The binder covers a largely hydrophobic surface of strands and adjoining loops, edged with charged side chains, on a phosphatidylglycerol/phosphatidylinositol transfer protein from Pleosporineae.

Target sequence: MQLTTLFVAALSAVSVSASPSWMGGDQVVVKEEYKVPGDNPLYFCGDPANDILTIEKVDLSPNPPQPGQTLSIKATGNFKQEVGEGFKMHLQVKYGIITLINQNADGCDTIKKGDLDCPLKKGEMSLTKDVDLPREIPPGQYTVLADVFTENEEKITCLTAKIAFHR

Starting minibinder, 67 residues: SNTKKKAKKYAKVFGKAFAKIFAAFLGADYDEEEAKKKGDKDDFFDKMRKEFEKNFEKAYILIYGDD

Predicted starting complex, target first:
């Protein structure tokens, strides 16, 4: 039947233009696969299987974070190896599409103000912190990306989040 | 000039909040008053707060216009 052959060819041509819809669908599925475990808005930037830090759980209370309330952060993870004093971080923050922050930092200089010491030891670690959020947070969508890597450019972890504040 | 005043207010308030939130995710503490006492050029979170304030104020004015 010649009509059946023509319809199959037409459907094949439509399927060949799968780049917009197929990539969109896969990108949505890939985002879900990269969700950080726990009650949080965090995603891994890519496949975390080879990351030096295995993040086991991150819980935010409240989630989503709320203006004028204390945000409690509880996290656990495991370092597959010791992280030396030369580790680096890259932080990017956007408001809509506008870049607010694009900075590199020395990891140990950054964390020395808190409860963590360098070098970061191999094994299990946990973190509990509370932070008071102001009542006045400008409305809009914020995108945060934090990329953490060793002095030799080995990936420790990379996290991203989209956080919206309304009214 | 009301837009410029709102931009400065928002930038200041949220710059501090963002620096505190990000510090908390790294297991660190950030306090603007302590950063002032220590001298602030080596404090990553205080540098981040200042850059956030500057860029947010500019972005807000760009989006909403100076009236």
């Amino acid at each position: 039947m010649q009509l059946t052959t023509l319809f199959v060819a037409a459907l094949s041509a439509v399927s060949v233009s799968a780049s917009p819809s197929w990539m969109g669908g896969d990108q949505v599925v890939v985002k879900e696969e990269y969700k950080v475990p726990g009650d949080n808005p965090l995603y891994f930037c890519g496949d975390p299987a080879n990351d030096i830090l295995t993040i086991e759980k991150v819980d935010l209370s409240p989630n989503p974070p709320q203006p004028g309330q204390t945000l409690s952060i509880k996290a656990t993870g495991n370092f597959k190896q010791e992280v030396g004093e030369g580790f680096k971080m890259h932080l990017q923050v956007k408001y809509g599409i506008i870049t607010l922050i694009n900075q590199n930092a020395d990891g140990c200089d950054t964390i020395k103000k808190g409860d963590l010491d360098c070098p970061l030891k191999k094994g299990e670690m946990s973190l509990t912190k509370d932070v008071d959020l102001p009542r006045e947070i400008p409305p809009g969508q914020y995108t945060v990306l934090a990329d953490v890597f060793t002095e030799n450019e080995e990936k420790i972890t990379c996290l991203t989040a989209k956080i919206a504040f309304h009214r | 000039s009301n837009t410029k005043k709102k931009a400065k207010k928002y930038a200041k308030v949220f710059g501090k909040a963002f620096a505190k939130i990000f510090a908390a995710f790294l297991g660190a503490d950030y306090d603007e008053e302590e950063a002032k006492k220590k001298g602030d050029k080596d404090d990553f979170f205080d540098k981040m707060r200042k850059e956030f304030e500057k860029n947010f104020e500019k972005a807000y004015i760009l989006i909403y216009g100076d009236d």

All structures and outcomes here are computed predictions, and experiments might show something different. Each round alters the incumbent, the best design so far. Residues belong to the binder unless marked as the target's.

Loop residue Ala28 grazes target Lys113, Gly114 and Lys129, while Ala59 in helix 3 meets target Ile98. What does Ala28→His + Ala59→Phe do?

Result: The design ranks worse and is dropped. His28 hydrogen-bonds to the backbone of target Lys113, and Phe59 adds target Tyr95. However, helix 1 loses contacts, including Lys9's salt bridge to target Glu136, perhaps because the added bulk unseats it.

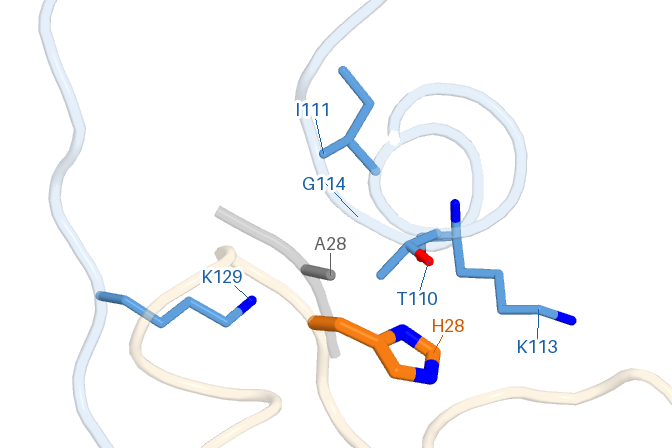
Ala28→His near target Lys113 and Gly114, with the old side chain gray, the new one orange and target residues blue. Here and below, any dashes link polar atoms that lie close in one sampled model; the description keeps to bonds found in a majority of the models.

Phe22 in helix 1 rests on target Leu91, and Phe56 in helix 3 on target Tyr95, Leu100 and Pro138. How does Phe22→Ile + Phe56→Val fare?

Result: The modelled interaction gets weaker. Ile22 keeps its partner, but Val56 retains only target Leu100, and Lys9's salt bridge disappears. Valine is probably too short to span this patch.

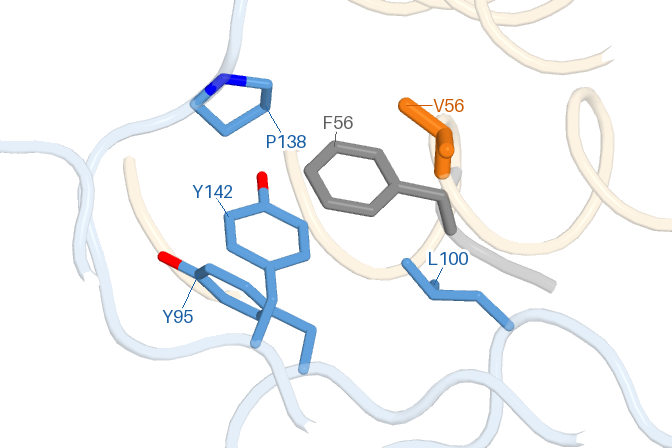
Phe56→Val beside target Tyr95, Leu100 and Pro138.

Ala28 brushes target Lys113, Gly114 and Lys129; Tyr64 in helix 3 has no steady partner. What follows from Ala28→Val + Tyr64→Phe?

Result: The ranking hardly moves, and the incumbent stays. Val28 lies against target Ile111 and Gly114, and Phe64 skims target Tyr95, apparently adding little.

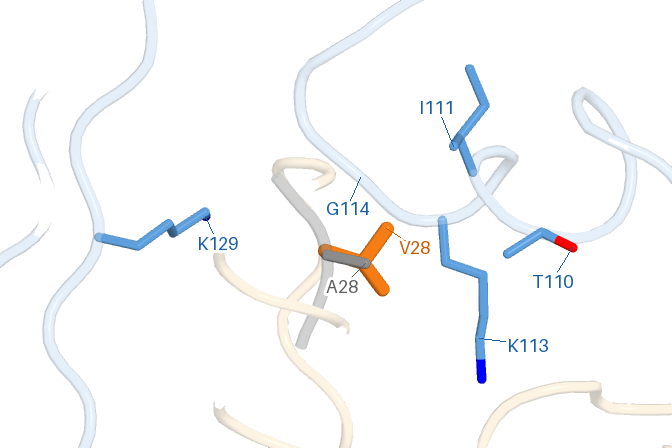
Ala28→Val near target Ile111 and Gly114.

Loop residue Asp29 forms a salt bridge with target Lys129. Glu51 in helix 3 contacts target Ile101 and hydrogen-bonds to target Gln103. What about Asp29→His + Glu51→Phe?

Result: This variant is less likely to bind, by the model. Both rings only graze the target, so two polar interactions seem to be surrendered without compensation.

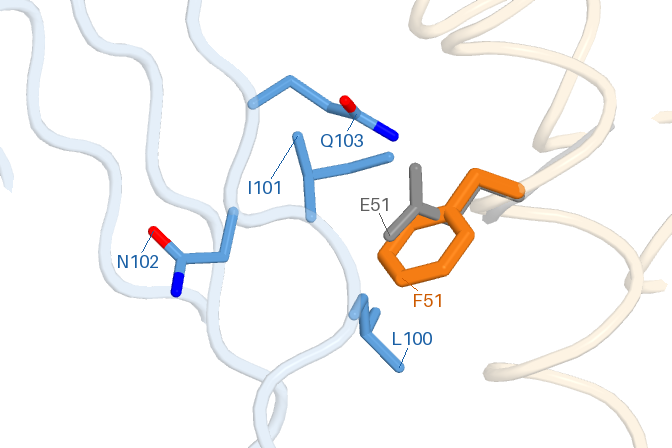
Glu51→Phe beside target Ile101 and Gln103.

Phe14 in helix 1 sits against target Ile137, Pro138 and Tyr142, while Tyr64 lacks a partner. How does Phe14→Met + Tyr64→Phe compare?

Result: It ranks far better and becomes the incumbent. Met14 keeps the same partners, Phe64 grazes target Tyr95, Pro139 and Arg167, and Phe18 gains target Tyr142. Flexible methionine may let helix 1 settle more snugly, though neither replacement is tested alone.

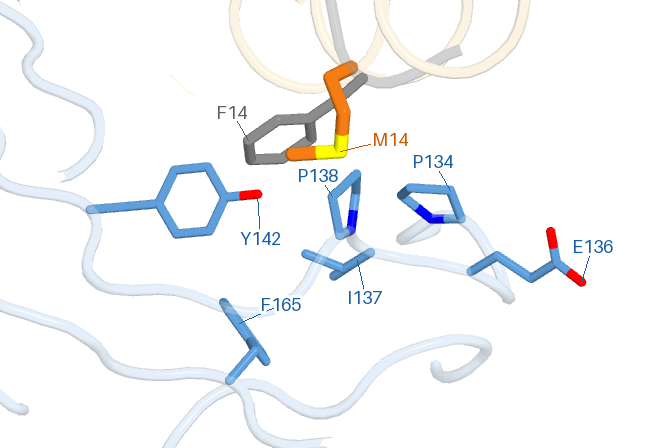
Phe14→Met beside target Ile137, Pro138 and Tyr142.

Ala17 in helix 1 touches target Pro134, and Ala28 now leans on target Lys113. What comes of Ala17→Arg + Ala28→Asp?

Result: A far weaker binder is expected. Both positions keep their partners, but Phe18, Ile21 and Ala24 lose target Tyr142, Leu133 and Lys129, respectively. Arginine may crowd a closely fitted helix face.

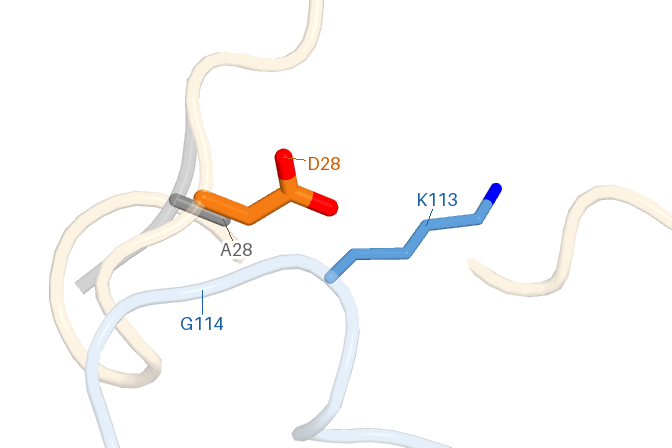
Ala28→Asp near target Lys113 and Gly114, with the old binder overlaid on the new pose.

In helix 1, Lys20 skims target Val131 and Phe25 nestles against target Leu60 and Ile73. What does Lys20→Glu + Phe25→Asp bring?

Result: The design ranks worse. The pose shifts, Glu20 has no steady contact, and Asp25 pairs with target Lys129. That salt bridge probably cannot repay the lost hydrophobic packing.

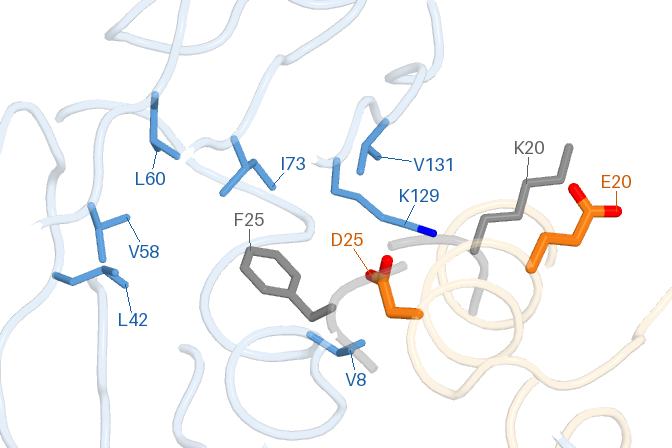
Lys20→Glu + Phe25→Asp with target Leu60, Ile73, Lys129 and Val131.

Tyr10 in helix 1 meets target Pro138; Asn55 in helix 3 hydrogen-bonds to the backbone of target Leu100. What happens with Tyr10→Phe + Asn55→Tyr?

Result: By the model, binding becomes far less likely. No reliable pose emerges, so contacts cannot explain why. Losing asparagine's backbone hydrogen bond is one possibility.

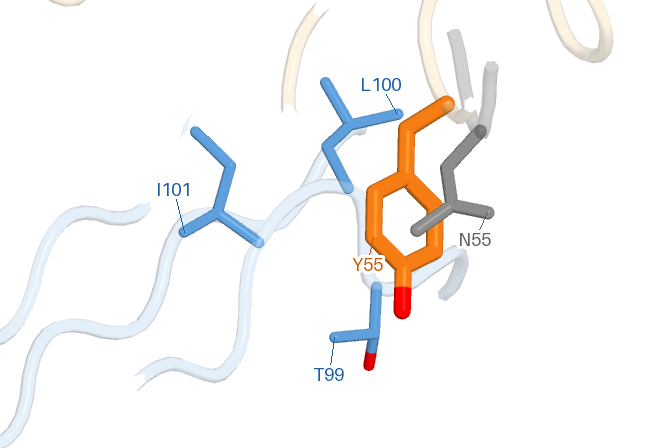
Asn55→Tyr beside target Thr99, Leu100 and Ile101.

In helix 3, Phe44 covers target Leu91, Gln103 and Ala105, and Phe45 covers target Thr110 and Lys113. Where does Phe44→Gly + Phe45→Tyr rank?

Result: About level, so the incumbent stays. Gly44 loses contact, but Tyr45 hydrogen-bonds to the backbone of target Thr110, and Lys47 reaches target Gln103. Gains and losses may cancel.

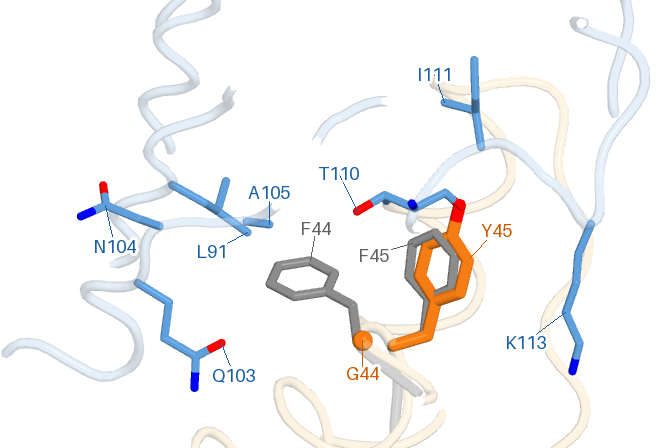
Phe44→Gly + Phe45→Tyr near target Gln103, Ala105 and Thr110.

Asn55 bonds to the backbone of target Leu100, while Phe56 spans target Tyr95, Leu100, Pro138 and Tyr142. What is the effect of Asn55→Ile + Phe56→Pro?

Result: The modelled interaction weakens. Ile55 still touches target Leu100, but its side chain cannot hydrogen-bond. Pro56 makes no lasting contact and may also distort helix 3.

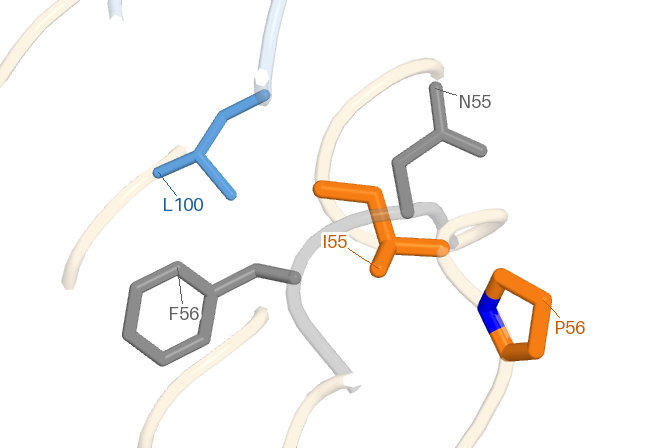
Asn55→Ile + Phe56→Pro near target Leu100, with the old binder overlaid on the new pose.

Lys20 grazes target Val131, and loop residue Asp40 forms a salt bridge with target Lys113. How does Lys20→Asn + Asp40→Gly do?

Result: Predicted binding is about unchanged, and the incumbent remains. Asn20 keeps the light contact. Gly40 loses the bridge, perhaps offset by a new backbone hydrogen bond between Asp29 and target Lys113.

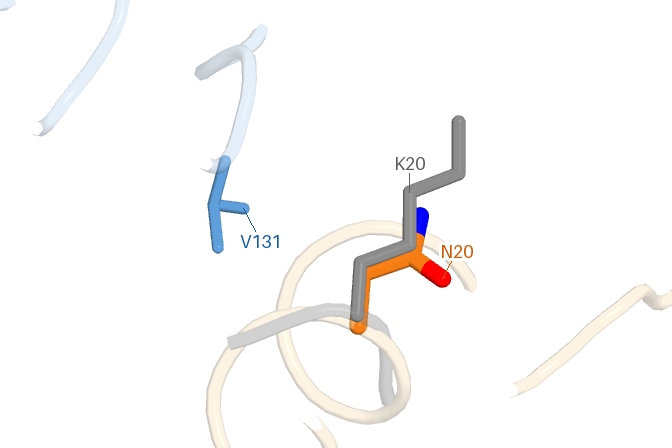
Lys20→Asn beside target Val131.

With Lys20 skimming target Val131 and Glu51 against target Ile101 and Gln103, what does Lys20→Pro + Glu51→Gln yield?

Result: It ranks far worse. Pro20 keeps the glancing contact, while Gln51 loses target Gln103. Proline, which lacks a backbone amide hydrogen, plausibly disrupts helix 1.

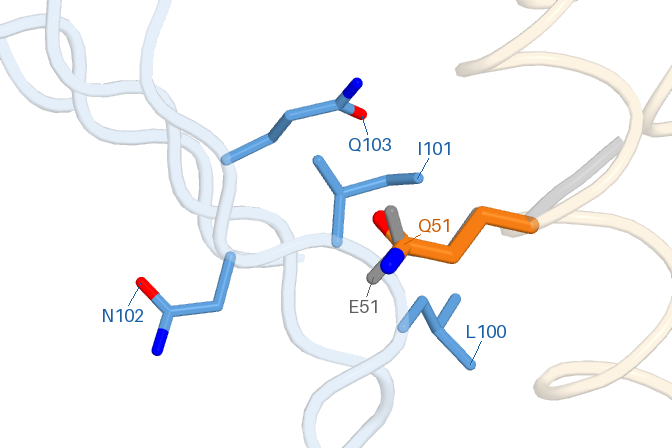
Glu51→Gln beside target Ile101 and Gln103.

Met14 contacts target Ile137, Pro138 and Tyr142; Phe64 brushes target Tyr95, Pro139 and Arg167. What about Met14→Phe + Phe64→Asn?

Result: The variant is expected to be a weaker binder. Phe14 keeps those partners, Asn64 has none, and Phe18, Phe44 and Met48 each lose packing. This fits a preference for methionine at 14, although position 64 may contribute.

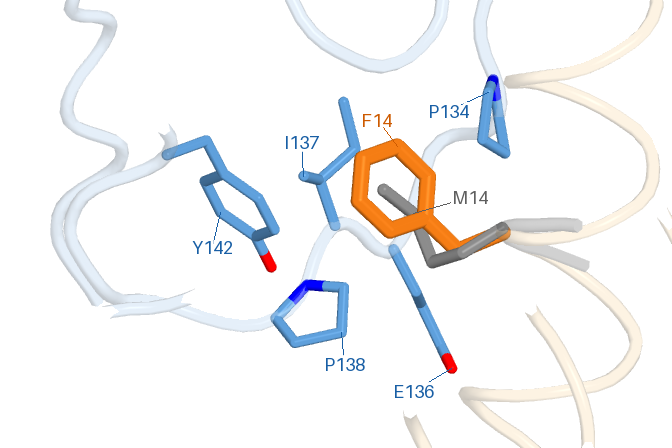
Met14→Phe beside target Ile137, Pro138 and Tyr142.

Phe25 lies against target Leu60 and Ile73, and Phe64 lightly meets the area around target Tyr95. How does Phe25→Gln + Phe64→Glu fare?

Result: Binding is less likely, by the model. Gln25 touches target Val8 instead, Glu64 finds no partner, and Asp29 loses its salt bridge. Again, a polar residue seems ill suited to Phe25's hydrophobic site.

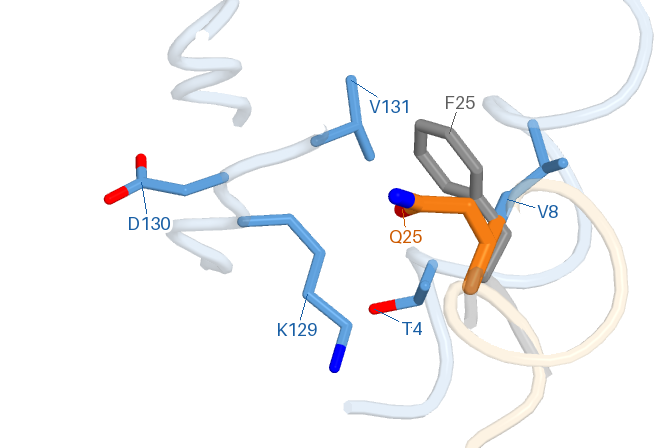
Phe25→Gln near target Val8 and Lys129, with the old binder overlaid on the new pose.

Met14 rests on target Ile137, Pro138 and Tyr142, and Ile21, further along helix 1, on target Leu133. What follows from Met14→Glu + Ile21→Leu?

Result: The design ranks worse. Glu14 loses target Tyr142, and Leu21 only grazes target Leu71, Ile73 and Val131. Both a charge among nonpolar neighbours and altered branching could spoil the fit.

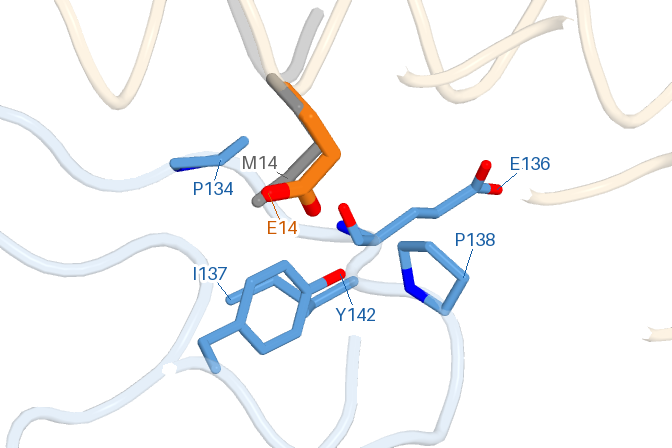
Met14→Glu beside target Ile137, Pro138 and Tyr142.

Val13 in helix 1 touches target Pro134; Glu51 meets target Ile101 and hydrogen-bonds to target Gln103. What does Val13→Met + Glu51→Leu do?

Result: The modelled interaction gets stronger, making this the incumbent. Met13 adds target Glu136, Leu51 keeps both partners without the hydrogen bond, and Met48 gains target Gln103. Better nonpolar packing at either site may be responsible.

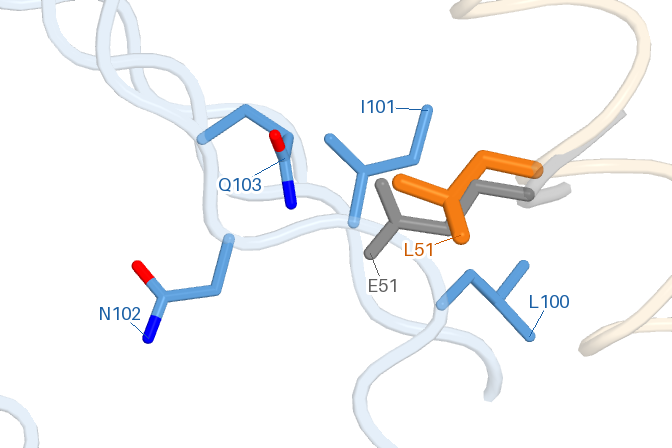
Glu51→Leu beside target Ile101 and Gln103.

Ile21 now contacts target Val131 and Leu133, while loop residue Asp42 has no steady partner. How does Ile21→Phe + Asp42→Tyr compare?

Result: A weaker binder is predicted. Phe21 trades its partners for target Leu71, Tyr42 stays unengaged, and Asp40 loses its salt bridge. The ring may be too large for isoleucine's place.

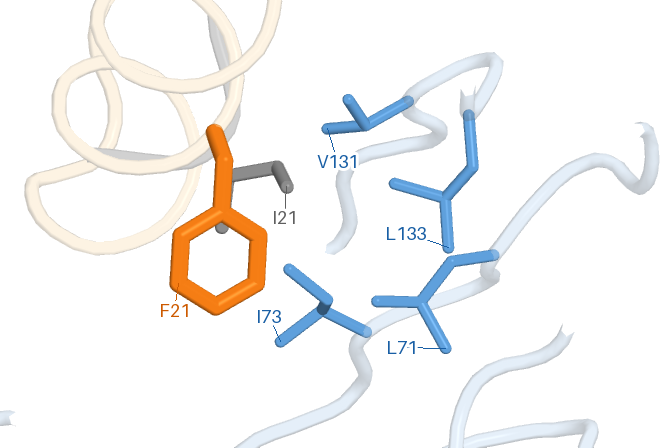
Ile21→Phe among target Leu71, Val131 and Leu133.

Phe22 meets target Leu91, and Phe52 in helix 3 covers target Val93, Leu100 and Ile101. What comes of Phe22→Ile + Phe52→Met?

Result: It ranks worse. Both replacements keep the same partners, so the contacts leave this unexplained. Aromatic rings may simply fill the space better.

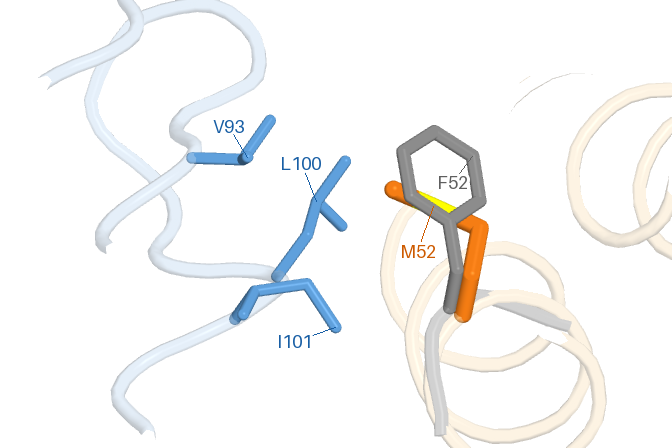
Phe52→Met beside target Val93, Leu100 and Ile101.

The best design overall carries Val13→Met + Phe14→Met + Glu51→Leu + Tyr64→Phe. It ranks far better than the start, with a confidently predicted interface.

Final sequence: SNTKKKAKKYAKMMGKAFAKIFAAFLGADYDEEEAKKKGDKDDFFDKMRKLFEKNFEKAYILIFGDD

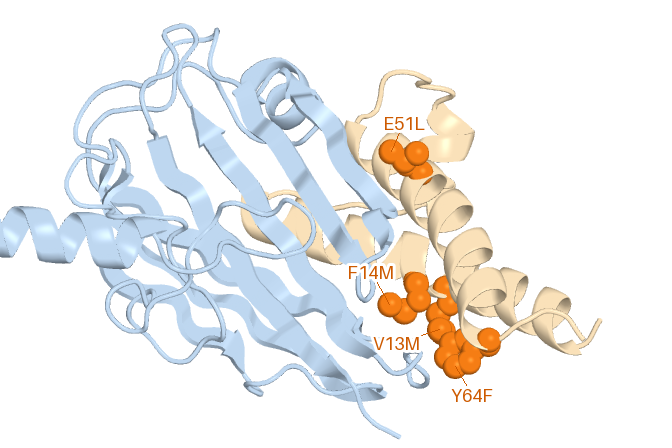
The final complex, with the target pale blue, the binder pale orange and side chains that differ from the start as orange spheres.

The predictions favor two helices presenting hydrophobic faces, although paired replacements make each preference an inference. On helix 1, they favor methionines at 13 and 14 by the target's Pro134 to Pro138 loop, small Ala17, Ile21 against target Val131 and Leu133, Phe18 and Phe22 on target Leu91, and Phe25 on target Leu60 and Ile73.

On helix 3, they favor Leu51 and aromatic Phe52 and Phe56 around target Leu100 and Ile101, with Asn55 hydrogen-bonding to the target backbone. At the rim, Lys9 and Asp29 supply charges opposite to target Glu136 and Lys129, while positions 40 and 44 appear more tolerant.

The predictions argue against proline within either helix, polar residues at 25, charges at 14 or 17, a bulky ring at 21, and giving up the rings at 22, 52 and 56.